# Side-chain swaps in a minibinder against a Colletotrichum F-box protein

The target is an F-box protein from Colletotrichum, possibly a single domain of it.

Target sequence: MTIPDLASTTTFPPFAGLPFESDDGFQDAREEWFLVAQVRQNMTITKPTVVVVDRAGDEFAITFEDRGVDLRPVKNGWTIVVPRAVRSIPAEGKKGFVRVPEGEGTRVKYIPAELERVVELGGILRGEDGVGEVARVCAGCGREEGGLKGCTGCGVVKYCGKECQATEWKAHKGDCKPLKGMVNAWGL

Starting minibinder: NSEDQEEKERILYYELTRLLMIYFKKRGRDLTEAEAANRARHYIEWGSFEENMEIRDYLKSQE

Predicted starting complex, target first:
Amino acid sequence: MTIPDLASTTTFPPFAGLPFESDDGFQDAREEWFLVAQVRQNMTITKPTVVVVDRAGDEFAITFEDRGVDLRPVKNGWTIVVPRAVRSIPAEGKKGFVRVPEGEGTRVKYIPAELERVVELGGILRGEDGVGEVARVCAGCGREEGGLKGCTGCGVVKYCGKECQATEWKAHKGDCKPLKGMVNAWGL
Amino acid sequence: NSEDQEEKERILYYELTRLLMIYFKKRGRDLTEAEAANRARHYIEWGSFEENMEIRDYLKSQE
Repeated sequence: MTIPDLASTTTFPPFAGLPFESDDGFQDAREEWFLVAQVRQNMTITKPTVVVVDRAGDEFAITFEDRGVDLRPVKNGWTIVVPRAVRSIPAEGKKGFVRVPEGEGTRVKYIPAELERVVELGGILRGEDGVGEVARVCAGCGREEGGLKGCTGCGVVKYCGKECQATEWKAHKGDCKPLKGMVNAWGL
Repeated sequence: NSEDQEEKERILYYELTRLLMIYFKKRGRDLTEAEAANRARHYIEWGSFEENMEIRDYLKSQE
């Protein structure tokens, strides 16, 4: 399974490209899509709410109908991923927003990295052919070997042994949790 | 009419700004007026008047 192409506006539509809420919207889901946006600010008063900015620069709210959703661990600057997001039909004179229905909050994922970095990592993982060189070569020495072991933290980068992992750790450590978050969001 | 609605929203915007400052101060956060006003502006921009009145009523209950 390869990481999805984060540059695809079909799979990763901006806010303006999201379908609207309707009785038929959930029933028409033929292919998965994901809203990805960077968390700007937690605005929770009554319903759990964050203000986010997508790659197109649109700023909007994401609200959760389930008041039990706890957004306190979510930090500004993190990336939020909302599978099959739809936007509200705005009242006259209002901006739309994304409403996550009750019971759907557990499908929303968070990646502890800025959106630009998530996009960069996605491109690195895909490589030129969309397969991802990362799975086949040691991140430390670059050699293709059988029996490579994945990082115990993220499982994404591979190493031929503990020496290569230790050598590469300084360069990898900042991406380890973001990569794990991307695995959780999209199933690498 | 639309002028009356705009005036009601303007009044609500200032009220939300004041109430947010009180709400957060009681919880150990001193929002500046600019920070509170920015939050109020976001609520007004995307929420219906009725939804924002519910927020206002909740904040008043927490005074």

All structures and binding effects described here are computed predictions, and none has been measured.

## Helix 3 and the end of helix 2

What does E51S, in the binder's third helix, do to the starting design? The mutant comes out far behind in the prediction. The glutamate only grazes target R99, yet with serine the model finds no reliable way to place the binder. So light a contact does not explain the drop, though the lost negative charge may matter. The starting design remains the template, the best design so far and the basis for the next mutant.

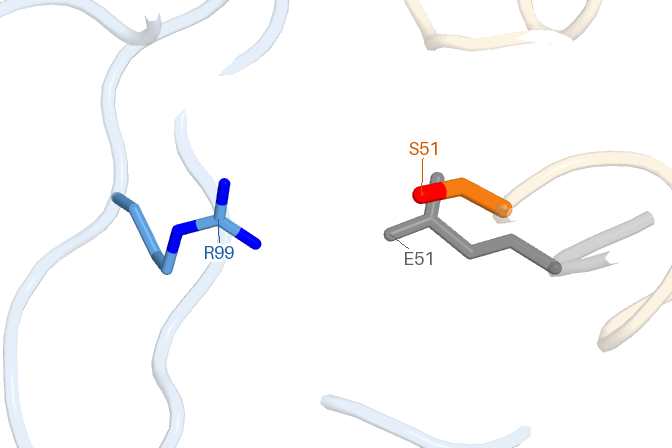
E51S near target R99, with the old side chain in gray, the new one in orange and target residues in blue. The close-ups each come from a single predicted structure, whose polar contacts are dashed; a bond that most other predictions lack is treated as absent in the text.

How does the binder fare with E45N in helix 2 together with E51D? It comes out about level with the template in the prediction. Binder E45 packs against target K95, forming a salt bridge and a backbone hydrogen bond, whereas asparagine merely brushes target K94, K95 and G96. Meanwhile, the aspartate at 51 gains a salt bridge to target K47. Loss and gain may cancel, and neither swap is kept.

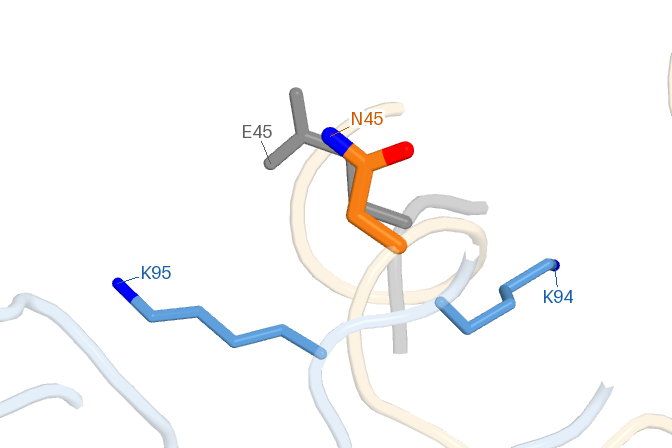
E45N beside target K94 and K95.

## Helix 1 and the loop after helix 2

What follows from E9Y in the binder's first helix? The prediction puts this mutant behind. A salt bridge to target K94 gives way to tyrosine packing on that lysine. Binder E45 also stops packing on target K95, and binder W46 on target F97, so the ring may unsettle the neighboring contacts. The template stays.

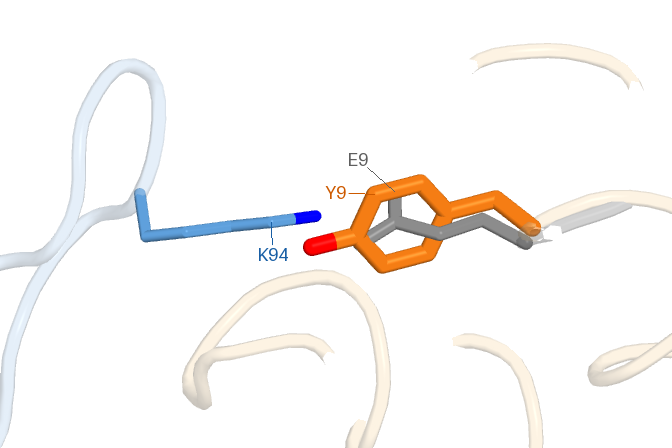
E9Y next to target K94.

And if the binder's loop glycine is exchanged, in G47F? This mutant comes out ahead in the prediction. Glycine offers only a backbone hydrogen bond to target K94. Phenylalanine keeps that bond and lays its ring against target T63 and F97, probably covering surface that glycine leaves bare. The G47F mutant becomes the template.

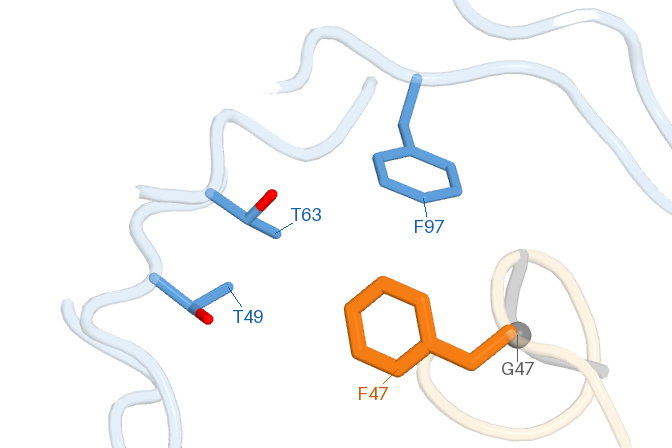
G47F with target T49, T63 and F97.

What happens when Y43Q in helix 2 is paired with F47L? The pair falls far behind in the prediction and is dropped. Binder Y43 packs on target M43 and I45 and hydrogen-bonds to the M43 backbone, while glutamine just skims I45. Leucine at 47 still meets target F97 but loses T63 and the bond to K94. Salt bridges to target K95 and R67 disappear too. Both swaps remove an aromatic ring, and their costs cannot be separated.

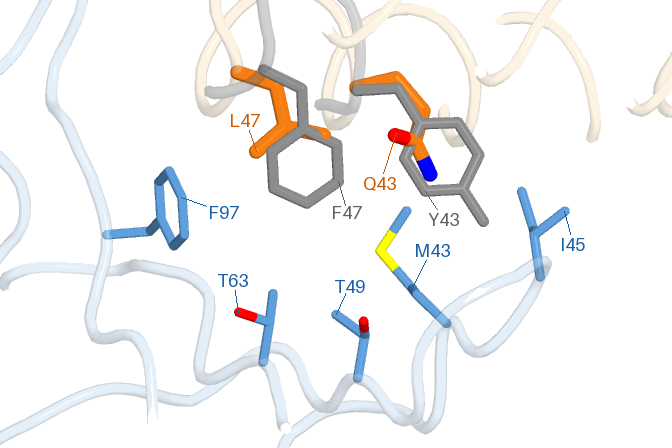
F47L and Y43Q among target M43, I45, T49, T63 and F97.

Where do two helix 1 swaps, E9K and T17I, leave the binder? They bring it out ahead in the prediction. Position 9 gives up its salt bridge to target K94, and neither new side chain touches the target steadily. Elsewhere, binder E45 now packs on target K94, binder W46 on target T49 and binder F47 on target K47. Backbone hydrogen bonds from binder I44 and E45 are lost, as is binder L20's packing on target I45. The benefit seems indirect and cannot be assigned to either swap. Both join G47F in the template.

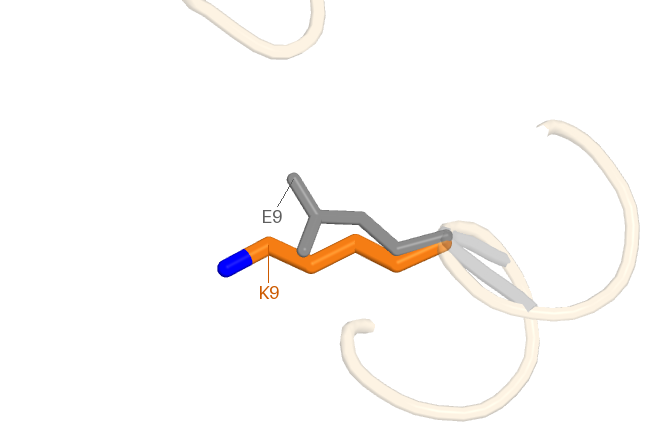
E9K, with the old binder laid onto the new pose and no target residue near enough to draw.

How does F47Y in the loop do alongside L59F in helix 3? In the prediction, the mutant lands far behind, without a dependable pose. In the template, binder F47 rests on target K47 and T63, and binder L59 on target I45. An added hydroxyl or a bulkier ring could crowd these sites, but either swap might be responsible. Neither is retained.

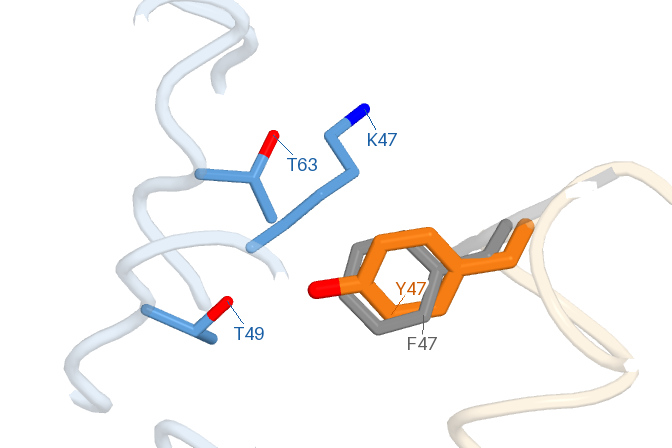
F47Y laid onto the template's pose, with target K47, T49 and T63.

What about F47E alone, which puts an acid in the loop? It comes out far behind in the prediction. Glutamate makes a backbone hydrogen bond to target K94 but loses the ring's packing on target K47 and T63, and forms no salt bridge with K47. Binder W46 also leaves target M43 and T49. The site appears to value nonpolar coverage over a complementary charge, so F47 stays.

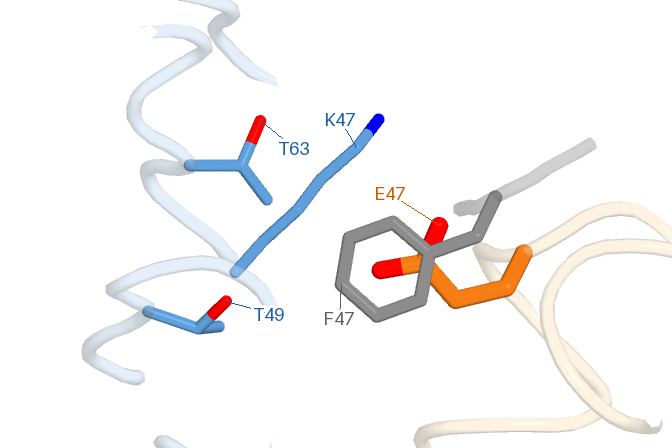
F47E with target K47, T49 and T63.

## The faces opposite target I45 and R67

What is the effect of E54A in the binder's third helix? The mutant ends up behind the template in the prediction. Glutamate forms a salt bridge with target R67, while the short, neutral alanine has no lasting target contact. Binder L20 regains its packing on target I45, but that apparently does not make up for the lost charge pair. E54 is kept.

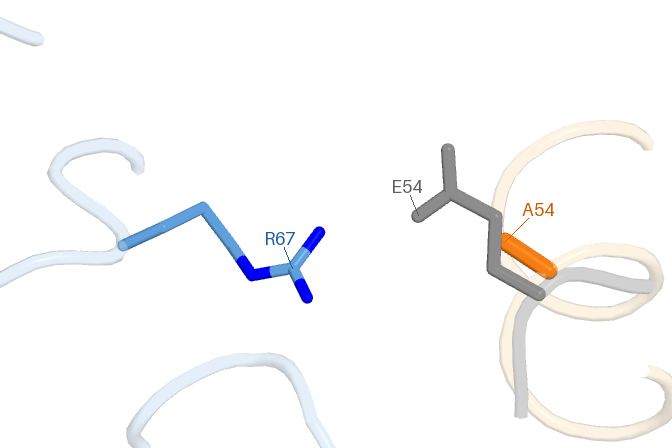
E54A opposite target R67.

How do Y43R and E54D perform together? The prediction leaves them far behind, and the pose shifts. Arginine packs on target M43 but lacks the tyrosine's hydrogen bond and its contact with target I45. Aspartate keeps the charge at 54 yet loses the bridge to target R67, perhaps because it is shorter. Binder W46 trades target M43 and T49 for E59 and F60. Either swap could drive this rearrangement, and the template is unchanged.

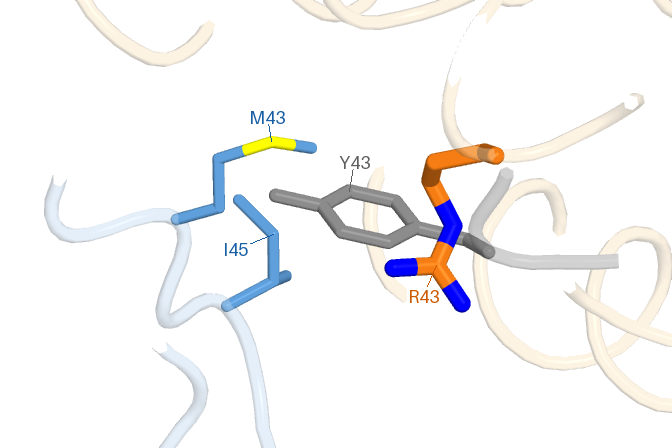
Y43R beside target M43 and I45.

What does the single swap Y43I do? It comes out far behind in the prediction, and no trustworthy pose emerges. Isoleucine is hydrophobic, but it lacks the tyrosine's reach and hydroxyl group. Spanning target M43 and I45 while bonding to the M43 backbone seems to take more than a nonpolar side chain. The tyrosine stays.

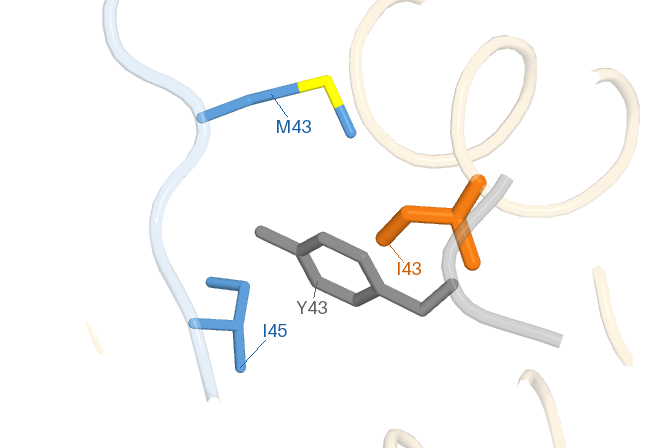
Y43I facing target M43 and I45.

And Y43I combined with I55N in helix 3? This mutant also finishes far behind the template in the prediction. Isoleucine at 43 packs on target I45 but loses M43. Binder I55 packs on target I45 and T46, whereas asparagine keeps I45 and hydrogen-bonds to the backbone and side chain of T46. Binder Y23 loses target I45. The new bonds do not rescue the mutant, though Y43I is so costly alone that asparagine's own effect is unclear. Both swaps are discarded.

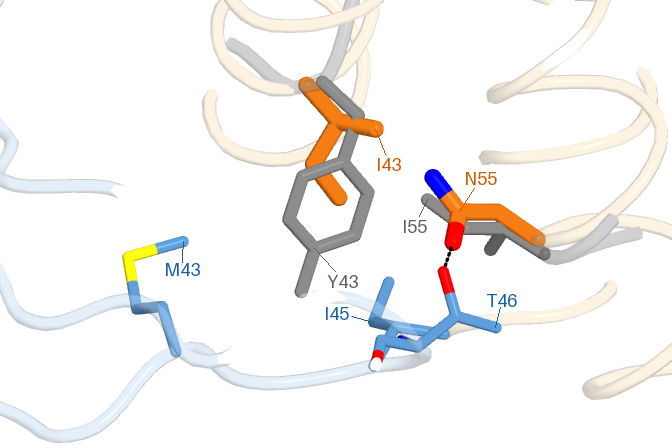
I55N and Y43I around target M43, I45 and T46.

What comes of L20I in helix 1 with E54K? The result is far behind in the prediction, with a displaced pose. Isoleucine packs on target I45, which the leucine hardly reaches, but lysine loses the salt bridge and would be expected to repel target R67. Binder R39 and Y43 find new backbone partners in target T44 and I45, while binder Y23, E45 and W46 lose packing. The charge reversal is a plausible cause, though it is not tested alone. The template carries on.

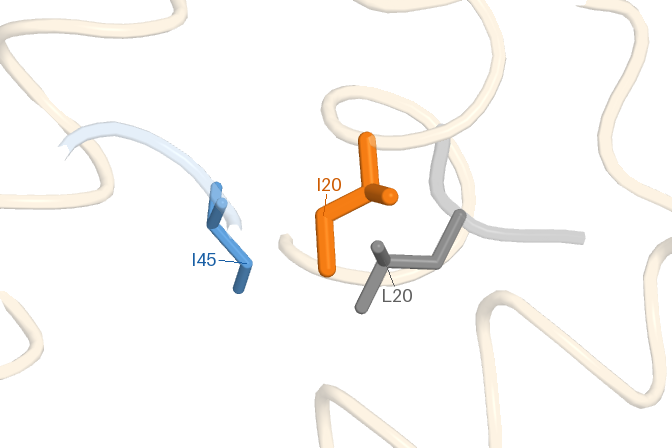
L20I next to target I45.

## Binder positions 39, 47 and 51

How does R39L in helix 2 fare with E51D? The two come out far behind in the prediction, with no convincing placement on the target. In the template, binder R39 packs on target M43, and binder E51 packs and forms a salt bridge with target K47, despite lying near the like-charged target E65. Aspartate was tolerated earlier, which casts suspicion on the leucine, but that was with another partner swap and template. Neither swap is adopted.

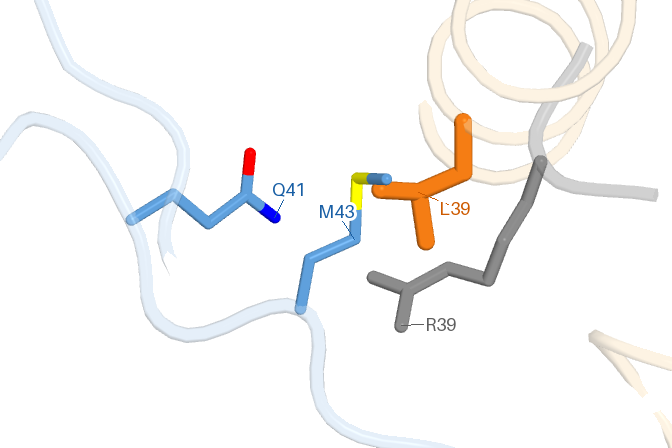
R39L near target Q41 and M43.

What changes with R39Q by itself? The prediction places it behind. Glutamine still packs on target M43, so the local contact does not explain the decline. Farther off, the binder reverts toward its earlier arrangement: I44 and E45 recover their backbone bonds, while E45, W46 and F47 stop packing on target K94, T49 and K47, respectively. Arginine's length or charge may help maintain the template's fit, and it is kept.

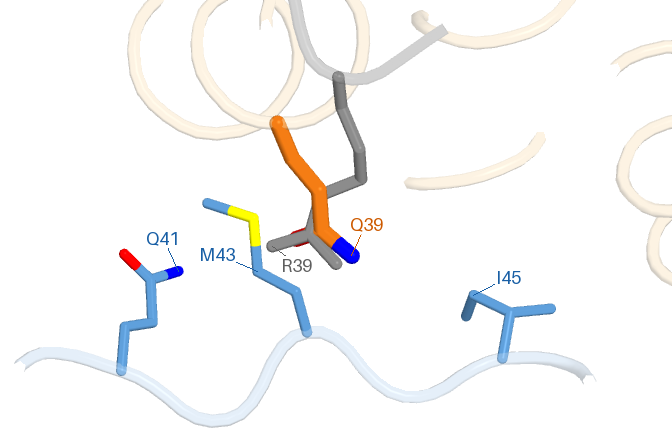
R39Q with target Q41, M43 and I45.

What does E51Q, which keeps the size and removes the charge, do? This mutant comes out far behind in the prediction. The salt bridge and packing with target K47 vanish, leaving glutamine in faint contact with target F97. Binder W46 loses target T49 and F97, although binder F47 picks up F97. Taken with the serine and aspartate mutants, this suggests that position 51 needs a negative charge. E51 remains.

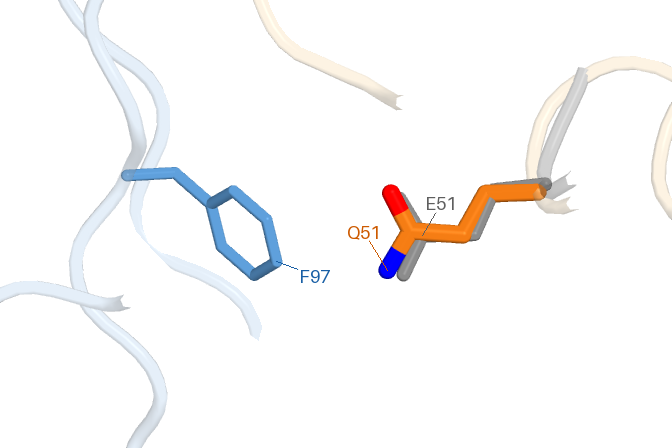
E51Q near target F97, with the old binder laid onto the new pose.

Where does R39K with F47I stand? It sits far behind in the prediction, and the model cannot settle on a pose. Lysine preserves the charge of the arginine that lies on target M43, and isoleucine the nonpolar character of the ring on target K47 and T63, but both alter the shape. Shape may therefore matter at one site or both. The template is retained.

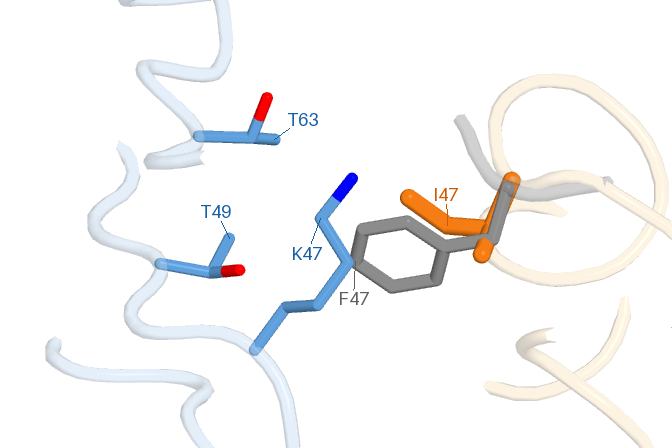
F47I laid onto the template's pose, with target K47, T49 and T63.

## The whole interface

The best design carries E9K, T17I and G47F. It comes out far ahead of the starting design in the prediction, with a confidently modelled interface.

Final minibinder: NSEDQEEKKRILYYELIRLLMIYFKKRGRDLTEAEAANRARHYIEWFSFEENMEIRDYLKSQE

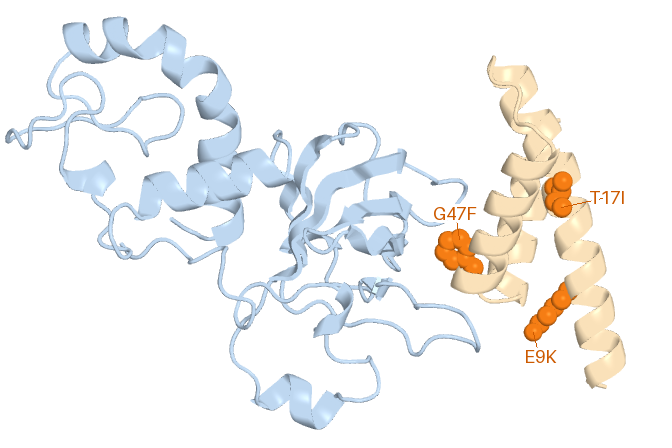
The final complex, with the target in pale blue, the binder in pale orange and the side chains that differ from the start as orange spheres.

The predictions favor a binder that covers the target's hydrophobic loop residues and neighboring strands with large side chains. Binder Y43 spans target M43 and I45 and bonds to the backbone. Binder Y23, I55, Y58 and L59 complete the cover of target I45, and R39, preferred over glutamine, rests on target M43. Binder W46 lies across target M43, T49, V51, A61 and F97, though it is never swapped. At binder position 47, phenylalanine against target K47 and T63 does better than glycine or glutamate.

Around this core, the predictions favor an acid at binder position 51 for target K47 and a glutamate at 54 for target R67. Binder K9 and I17 are supported only as a pair, with no steady target contact. The changes to avoid are replacing the rings at binder positions 43 and 47, neutralizing the acids at 51 and 54, and putting tyrosine at 9.